Design review of a minibinder against the swnK carrier domain

The target was the carrier domain of the PKS-NRPS hybrid synthetase swnK from Metarhizium robertsii: SIVLHMVQATIAKALGYTRAEDVDASRPMQELGIDSLTAILTRNHLATLTGMALPPNIALLYPNLKSLSEFLLCRL

The starting binder had 93 residues: NEEEDDGVTPEEREKVIADLLKEVKKLGEKSFEVYEKPGPKKLVDAYDKEVTNFLLAIAILERNPKASLKKIKKEAEEALEKAIELYEEIIAQ

In silico complex, binder last:
Amino acid sequence: SIVLHMVQATIAKALGYTRAEDVDASRPMQELGIDSLTAILTRNHLATLTGMALPPNIALLYPNLKSLSEFLLCRL
Amino acid sequence: NEEEDDGVTPEEREKVIADLLKEVKKLGEKSFEVYEKPGPKKLVDAYDKEVTNFLLAIAILERNPKASLKKIKKEAEEALEKAIELYEEIIAQ
């Protein structure tokens, strides 16, 4: 979906992956390398892209990117 | 005195980080309330800042094995307390 790809691209940028497709949407966030700093960076990018007011810890509230993208889809 | 030296094992360090991350999840529930019914912008910005400070403290622990657990945990707890106080004030609007 467009929202999932947006989240994958955001995470790829925050973590230094070359391609959004390399970010497995079903893999646990910690296995991808998400930590508290990259969670802040992820929120900042997502807030800019979506225009949504998002909490700084949003990327840590979901087990994987698929769950996060489902949340965003419900709020967009 | 040397509370940093008196029994901080790798297991204790990991438990502190895990406990702080549990508080991150609890803040998420409060944050959704704050952002769904935004109160005064100044209070919401202050809340955002304190949640960010909380996460930055945790990030120091996650990324720097030599960082003082006692000092950074105290900073994290102070940021968390301020965030909760701001949440209470925002909800009371």

The site centred on a target loop running from Ala53 through Pro55 and Pro56 to Asn57. Binder helix 1 lay along this loop and reached target Leu60, Leu61, Phe71 and Arg75. Binder helix 2 met the same loop, along with target Asp35 and the helix carrying Ser36, Leu37, Ile40 and Arg43.

All structures and binding outcomes here were computed, not measured. Each mutant was built on and compared with the template, meaning the best design up to that point.

The first mutant combined Asp48Gln and Leu56Trp in helix 2. Binder Asp48 had formed a salt bridge with target Arg43 and touched Pro56, while binder Leu56 rested on target Ile40. The mutant was predicted to bind less well than the template. Gln48 hydrogen-bonded to target Arg43, Trp56 added target Leu37, and binder Leu55 lost target Ser36. Giving up the charge pair may have cost more than the larger ring returned.

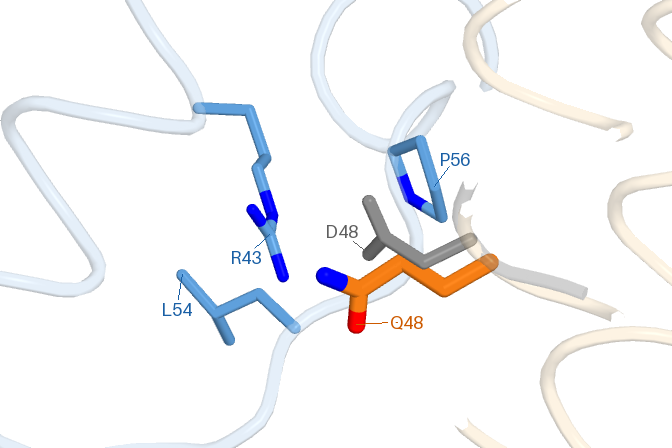
Asp48Gln near target Arg43, Leu54 and Pro56, with the old side chain gray, the new one orange and target residues blue. Throughout, dashed lines are the polar contacts of just the one model drawn; a bond that most other predictions lack is treated as absent in the text.

Ala59Tyr and Arg63Val replaced an alanine lying against target Ser36 and Leu37, and an arginine that paired with target Asp35 and touched Leu37. In the model, these changes seemed highly unfavorable to binding. Tyr59 met target Asp35 and Leu37 but left Ser36, and Val63 made no lasting contact. Crowding and the missing salt bridge were both plausible causes.

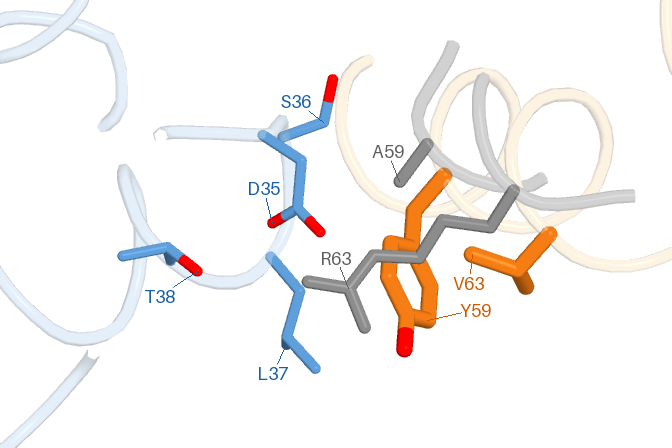
Ala59Tyr and Arg63Val beside target Asp35, Ser36, Leu37 and Thr38.

Leu55Phe came with Glu62Asp. Binder Leu55 had spanned target Ser36, Ile40, Pro56 and Asn57, and binder Glu62 had hydrogen-bonded to the side chain and backbone of target Ser36, close to Asp35. The computed verdict was much weaker binding. The mutant could not be placed reliably on the target, so its contacts offered no explanation.

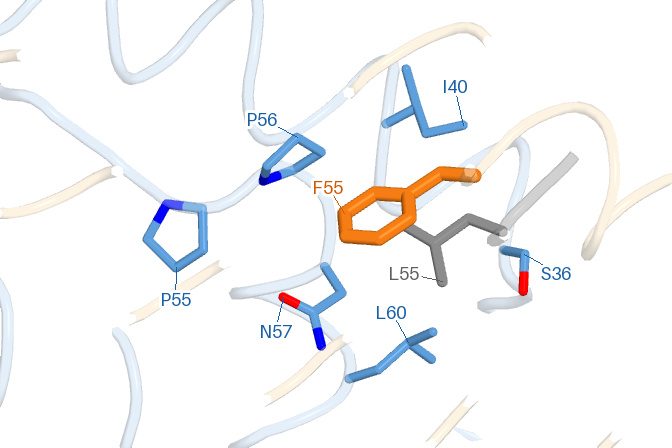
Leu55Phe among target Ser36, Ile40, Pro56 and Asn57.

Leu21Ile and Glu36Lys both fell in helix 1, where the leucine had grazed target Gln30 and Ser36 and the glutamate had paired with target Arg75. By the calculation, the changes appeared neutral, and they were not kept. Ile21 still grazed target Ser36, while Lys36 found no stable partner, suggesting that this salt bridge contributed little.

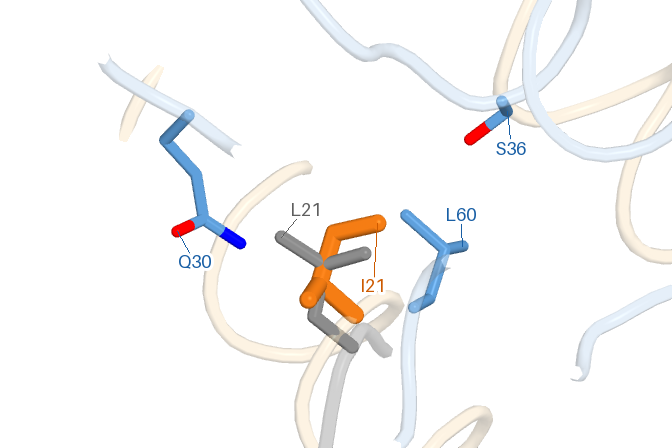
Leu21Ile with target Gln30, Ser36 and Leu60.

Tyr35Leu and Glu62Phe replaced the ring lying on target Ala53, Leu54 and Pro55 and the glutamate bonded to target Ser36. This mutant was expected to hold the target far less well than the template. Leu35 lost target Leu54, and Phe62 had no persistent contact. A phenyl ring cannot replace a carboxylate's hydrogen bonds, which probably contributed.

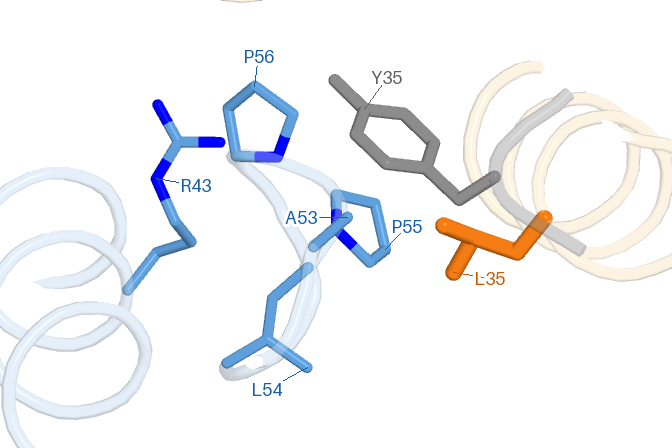
Tyr35Leu against target Ala53, Leu54, Pro55 and Pro56.

Glu36Asp shortened the partner of target Arg75, and Ala59Glu enlarged the residue beside target Ser36 and Leu37. Together they seemed strongly unfavorable to predicted binding. Binder Asp36 kept the salt bridge, but Glu59 retained only target Leu37. A longer, acidic side chain near target Asp35 was the likelier problem, though it was not tested alone.

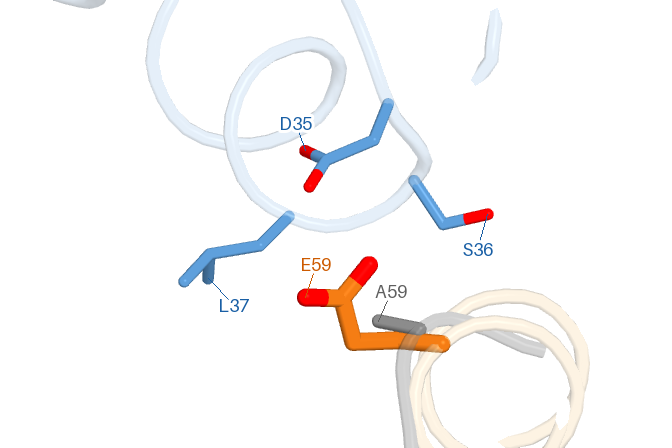
Ala59Glu beside target Asp35, Ser36 and Leu37.

Tyr35Phe removed the hydroxyl from the ring on target Ala53, Leu54 and Pro55, while Ile72Thr altered a helix 3 residue with no regular target contact. The computed verdict was improved binding, and this mutant became the template. Phe35 kept those loop contacts and added target Pro56, while Thr72 stayed out of the interface. A wholly nonpolar ring may have suited the prolines better, but the two changes could not be credited separately.

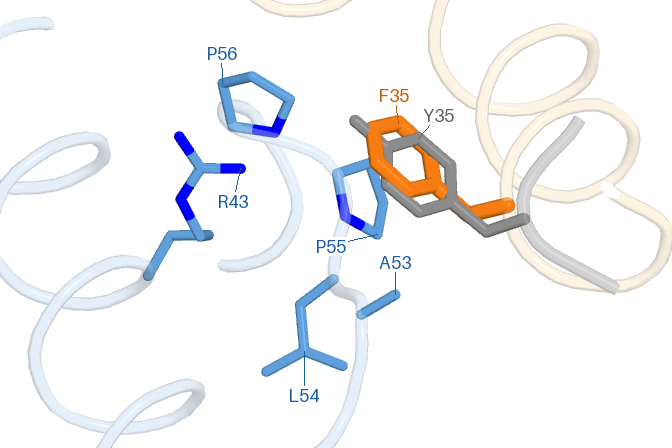
Tyr35Phe against target Ala53, Leu54, Pro55 and Pro56.

Phe35Tyr restored the hydroxyl over that loop, and Arg63Ile replaced the arginine on target Asp35 and Leu37. In the prediction, the pair appeared to compromise binding severely. Tyr35 touched the same residues as the phenylalanine, including target Pro56, whereas Ile63 only brushed target Leu37. That pointed toward the lost salt bridge.

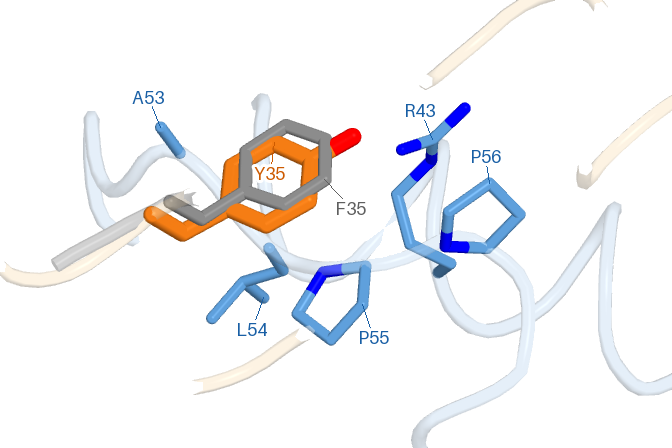
Phe35Tyr near target Arg43 and the loop from Ala53 to Pro56.

Phe35Met and Glu62His exchanged the ring covering target Ala53 through Pro56 and the carboxylate bonded to target Ser36. The binder bearing them was predicted to stick far more weakly than the template. Met35 lost target Pro56, and His62 merely grazed target Asp35. Removing the like charge beside that aspartate apparently did not make up for the lost hydrogen bonds and packing.

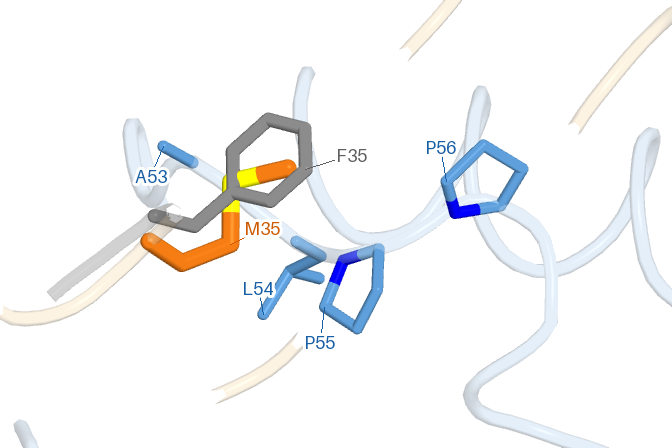
Phe35Met against target Ala53, Leu54, Pro55 and Pro56.

Gly28Ala and Ser31Leu added bulk to helix 1. The glycine had lightly touched target Asn57 and Leu61, and the serine had rested on target Pro55. The changes seemed unfavorable to modelled binding. Ala28 settled against target Leu61, but Leu31 only skimmed target Pro55 and Asn57, and binder Val24 lost target Leu60. The extra bulk may have shifted how the helix sat.

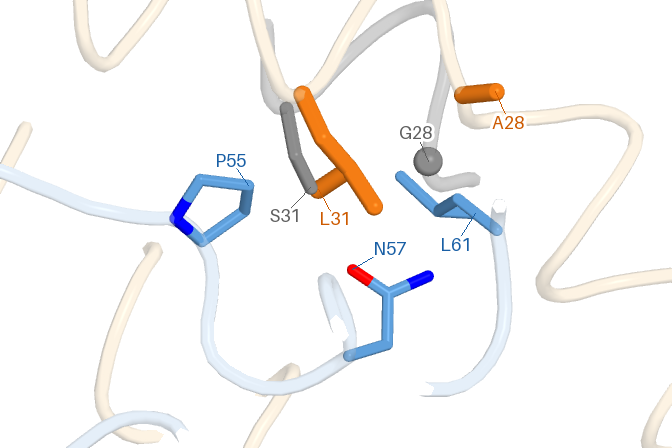
Ser31Leu and Gly28Ala with target Pro55, Asn57 and Leu61.

Val24Leu was paired with Asp48Trp. The valine had touched target Asn57 and Leu60, with a backbone hydrogen bond to Asn57, and the aspartate had engaged target Arg43 and Pro56. The verdict on predicted binding was a large decline. Leu24 kept only target Leu60, and Trp48 lay on target Pro55 and Pro56 without a salt bridge. Contacts also shifted at binder Ser31, Phe32 and Phe35. The loss of polar links on both helices was a likely cause.

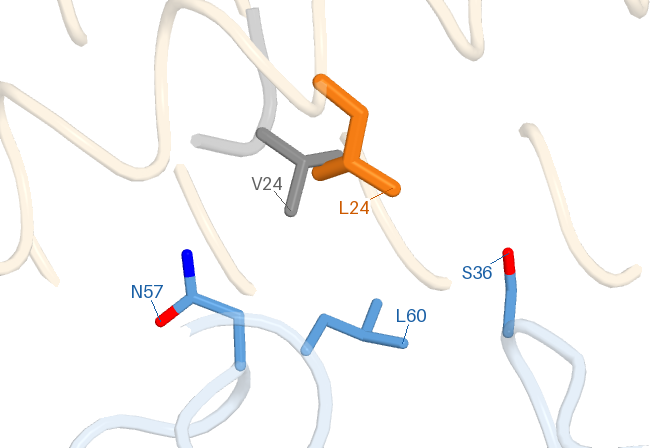
Val24Leu near target Ser36, Asn57 and Leu60.

Ser31Asp and Phe32Thr replaced the serine on target Pro55 and a ring that touched target Pro55, Ile58, Leu61, Tyr62 and Phe71. By the calculation, they appeared to boost binding, and both entered the template. Asp31 kept target Pro55 and hydrogen-bonded to Asn57, whose amide is a natural donor to a carboxylate. Thr32 made no sustained contact. The new bond may have helped, but the contacts did not explain why so much aromatic packing was dispensable.

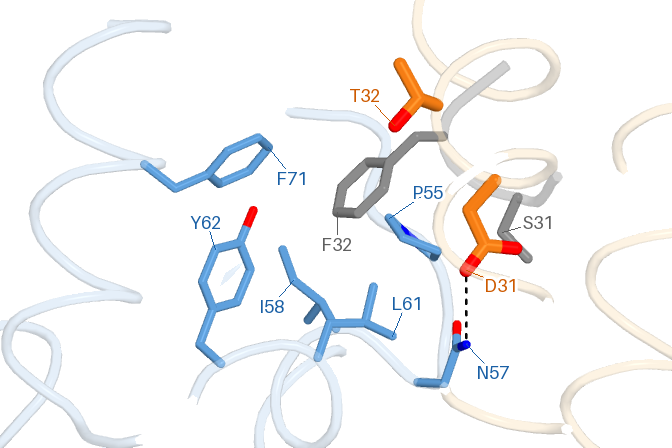
Phe32Thr and Ser31Asp with target Pro55, Asn57, Ile58, Leu61, Tyr62 and Phe71.

Lys25Arg changed a residue at the edge of target Leu60 and Leu61, and Ile84Leu one in helix 3 outside the interface. The mutant was predicted to bind about as well as the template, which was retained. Arg25 stayed marginal and Leu84 gained no contact, as might be expected of conservative changes at such positions.

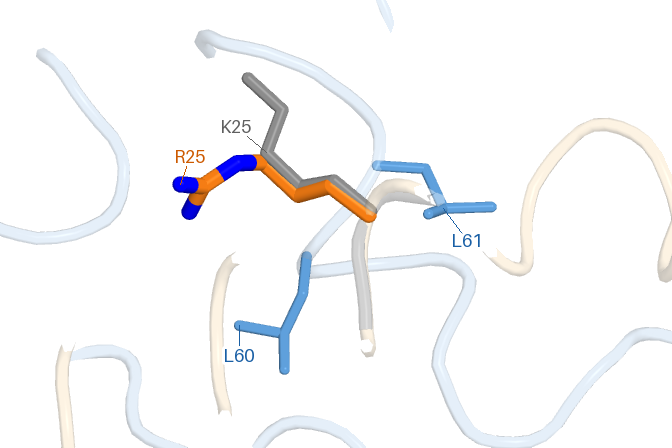
Lys25Arg near target Leu60 and Leu61.

Phe35Tyr was then combined with Arg63His, again altering the ring on the target loop and the arginine on target Asp35 and Leu37. In this template, the pair seemed unfavorable to computed binding. Tyr35 lost target Pro56, while His63 hydrogen-bonded to target Asp35 but left Leu37. That remaining polar link may explain why the decline was milder than with isoleucine, although the templates differed.

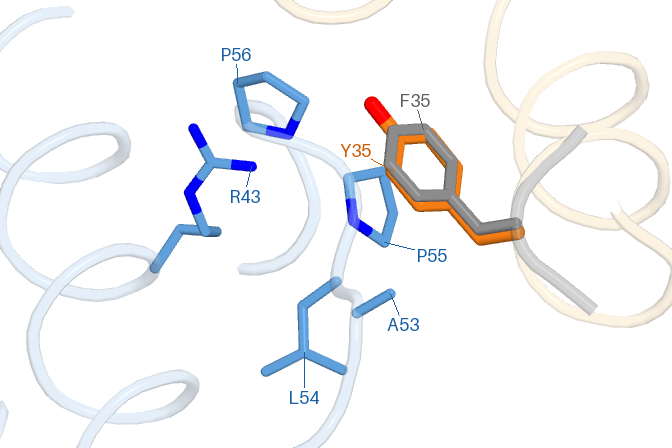
Phe35Tyr beside target Ala53, Leu54, Pro55 and Pro56.

Glu36Phe and Asp48Glu changed the salt-bridge partners of target Arg75 and Arg43, respectively. The modelled verdict was weaker binding. Phe36 lay against target Pro55, Phe71 and Arg75, and Glu48 kept its bridge, but binder Leu55 lost target Ser36. Since the Arg75 bridge had seemed expendable earlier, the longer acid may have been responsible, perhaps by nudging helix 2.

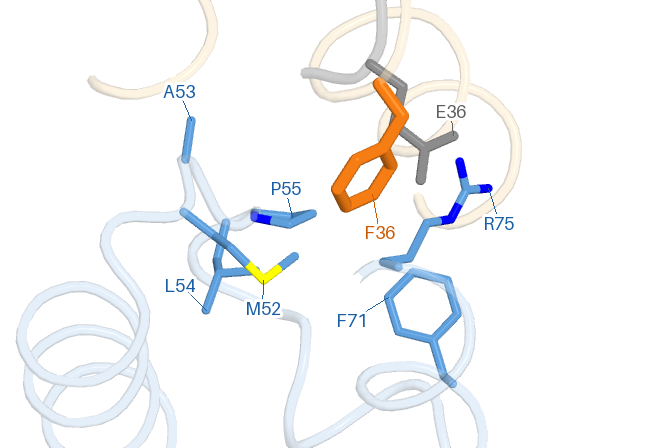
Glu36Phe near target Pro55, Phe71 and Arg75.

Asp48Glu also came with Leu56Val, affecting the aspartate on target Arg43 and Pro56 and the leucine on target Ile40. In the prediction, they appeared to weaken binding greatly. Glu48 again held the bridge, but Val56 scarcely reached target Ile40, and binder Val24 lost its hold on target Asn57 and Leu60. Side-chain length on helix 2 seemed to influence the seating of both helices.

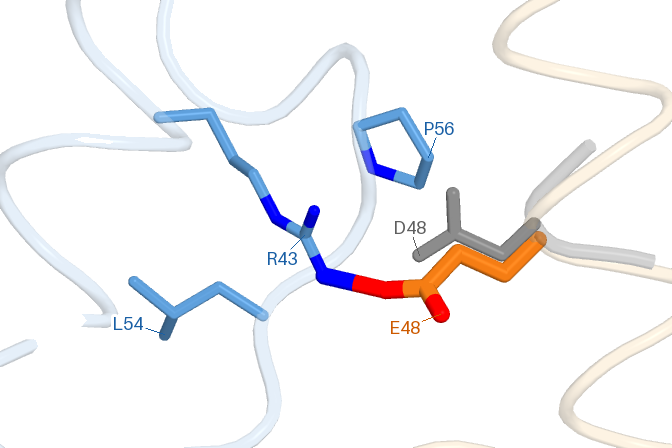
Asp48Glu with target Arg43, Leu54 and Pro56.

Glu62Asp and Arg63Trp altered the neighbors that bonded to target Ser36 and Asp35, respectively. This mutant was expected to bind far worse than the template. No dependable bound arrangement emerged, so blaming the shorter acid or the missing positive charge remained conjecture.

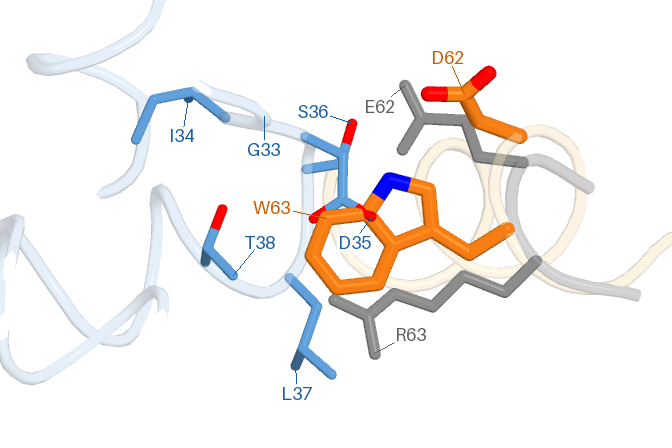
Arg63Trp and Glu62Asp, laid onto the template's pose, near target Asp35, Ser36 and Leu37.

Val24Leu and Glu62Pro replaced the valine on target Asn57 and Leu60 and the glutamate bonded to target Ser36. In the model, they seemed highly unfavorable to binding. The binder's position was again uncertain, leaving no contacts to interpret. Proline lacks the carboxylate and might also have distorted helix 2.

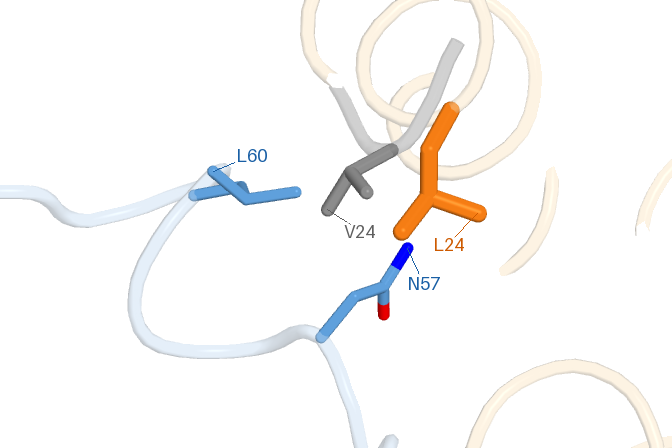
Val24Leu beside target Asn57 and Leu60.

Ile58Met and Ala59Gly changed two residues resting on target Ser36, the alanine also meeting target Leu37. The computed verdict was poorer binding. Both new residues made only glancing contact, binder Val24 lost its packing against target Asn57 and Leu60, and binder Asp31 left target Pro55. A looser fit on helix 2 may have spread across the interface.

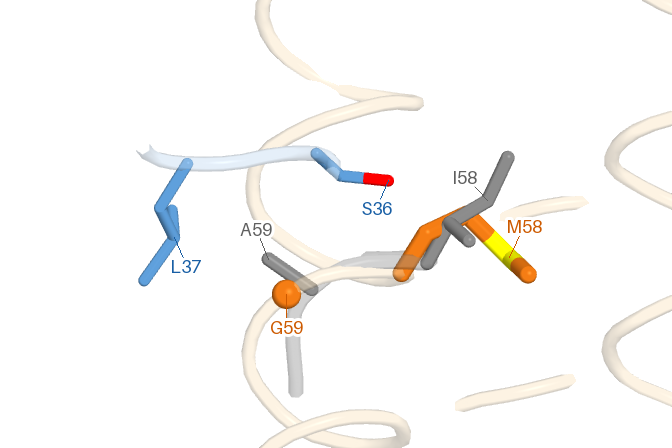
Ala59Gly and Ile58Met beside target Ser36 and Leu37.

The best design carried Ser31Asp, Phe32Thr, Tyr35Phe and Ile72Thr. It was predicted to bind far better than the starting binder, with a confidently modelled interface. Its sequence was: NEEEDDGVTPEEREKVIADLLKEVKKLGEKDTEVFEKPGPKKLVDAYDKEVTNFLLAIAILERNPKASLKKTKKEAEEALEKAIELYEEIIAQ

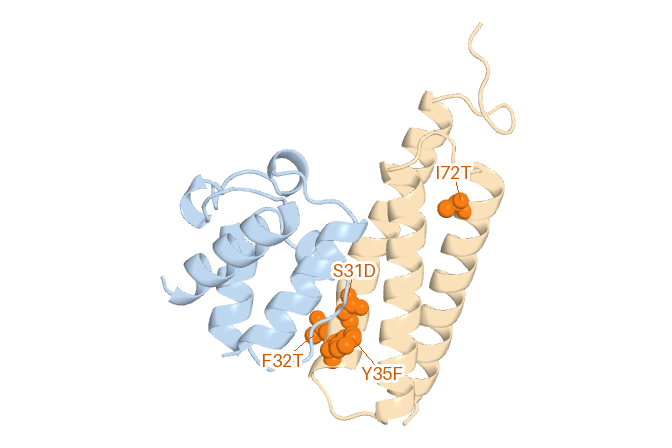
The whole final complex, with the target pale blue, the binder pale orange and side chains that differ from the start as orange spheres.

Because changes came in pairs, the preferences of single positions remained inferences. On helix 2, the predictions favored the original polar residues: Glu62 for target Ser36, Arg63 for target Asp35, and Asp48 for target Arg43. Every mutant that altered one of these fared worse, always by a wide margin for Glu62, and even swaps between aspartate and glutamate appeared only in poorer mutants. Between them, the favored design kept aliphatic packing from binder Val51, Leu55, Leu56 and Ile58, with a small Ala59 against target Ser36 and Leu37.

On helix 1, the predictions favored a compact Val24 by target Asn57 and Leu60, a nonpolar Phe35 ring along target Ala53 through Pro56, and Asp31, accompanied by Thr32, as a hydrogen-bond partner for target Asn57. The binder's ring at 32 and salt bridge at 36 seemed dispensable. The predictions argued against adding bulky aromatics to helix 2, enlarging or removing the methyl group of binder Ala59, and changing the length or charge of binder residues 48, 62 and 63.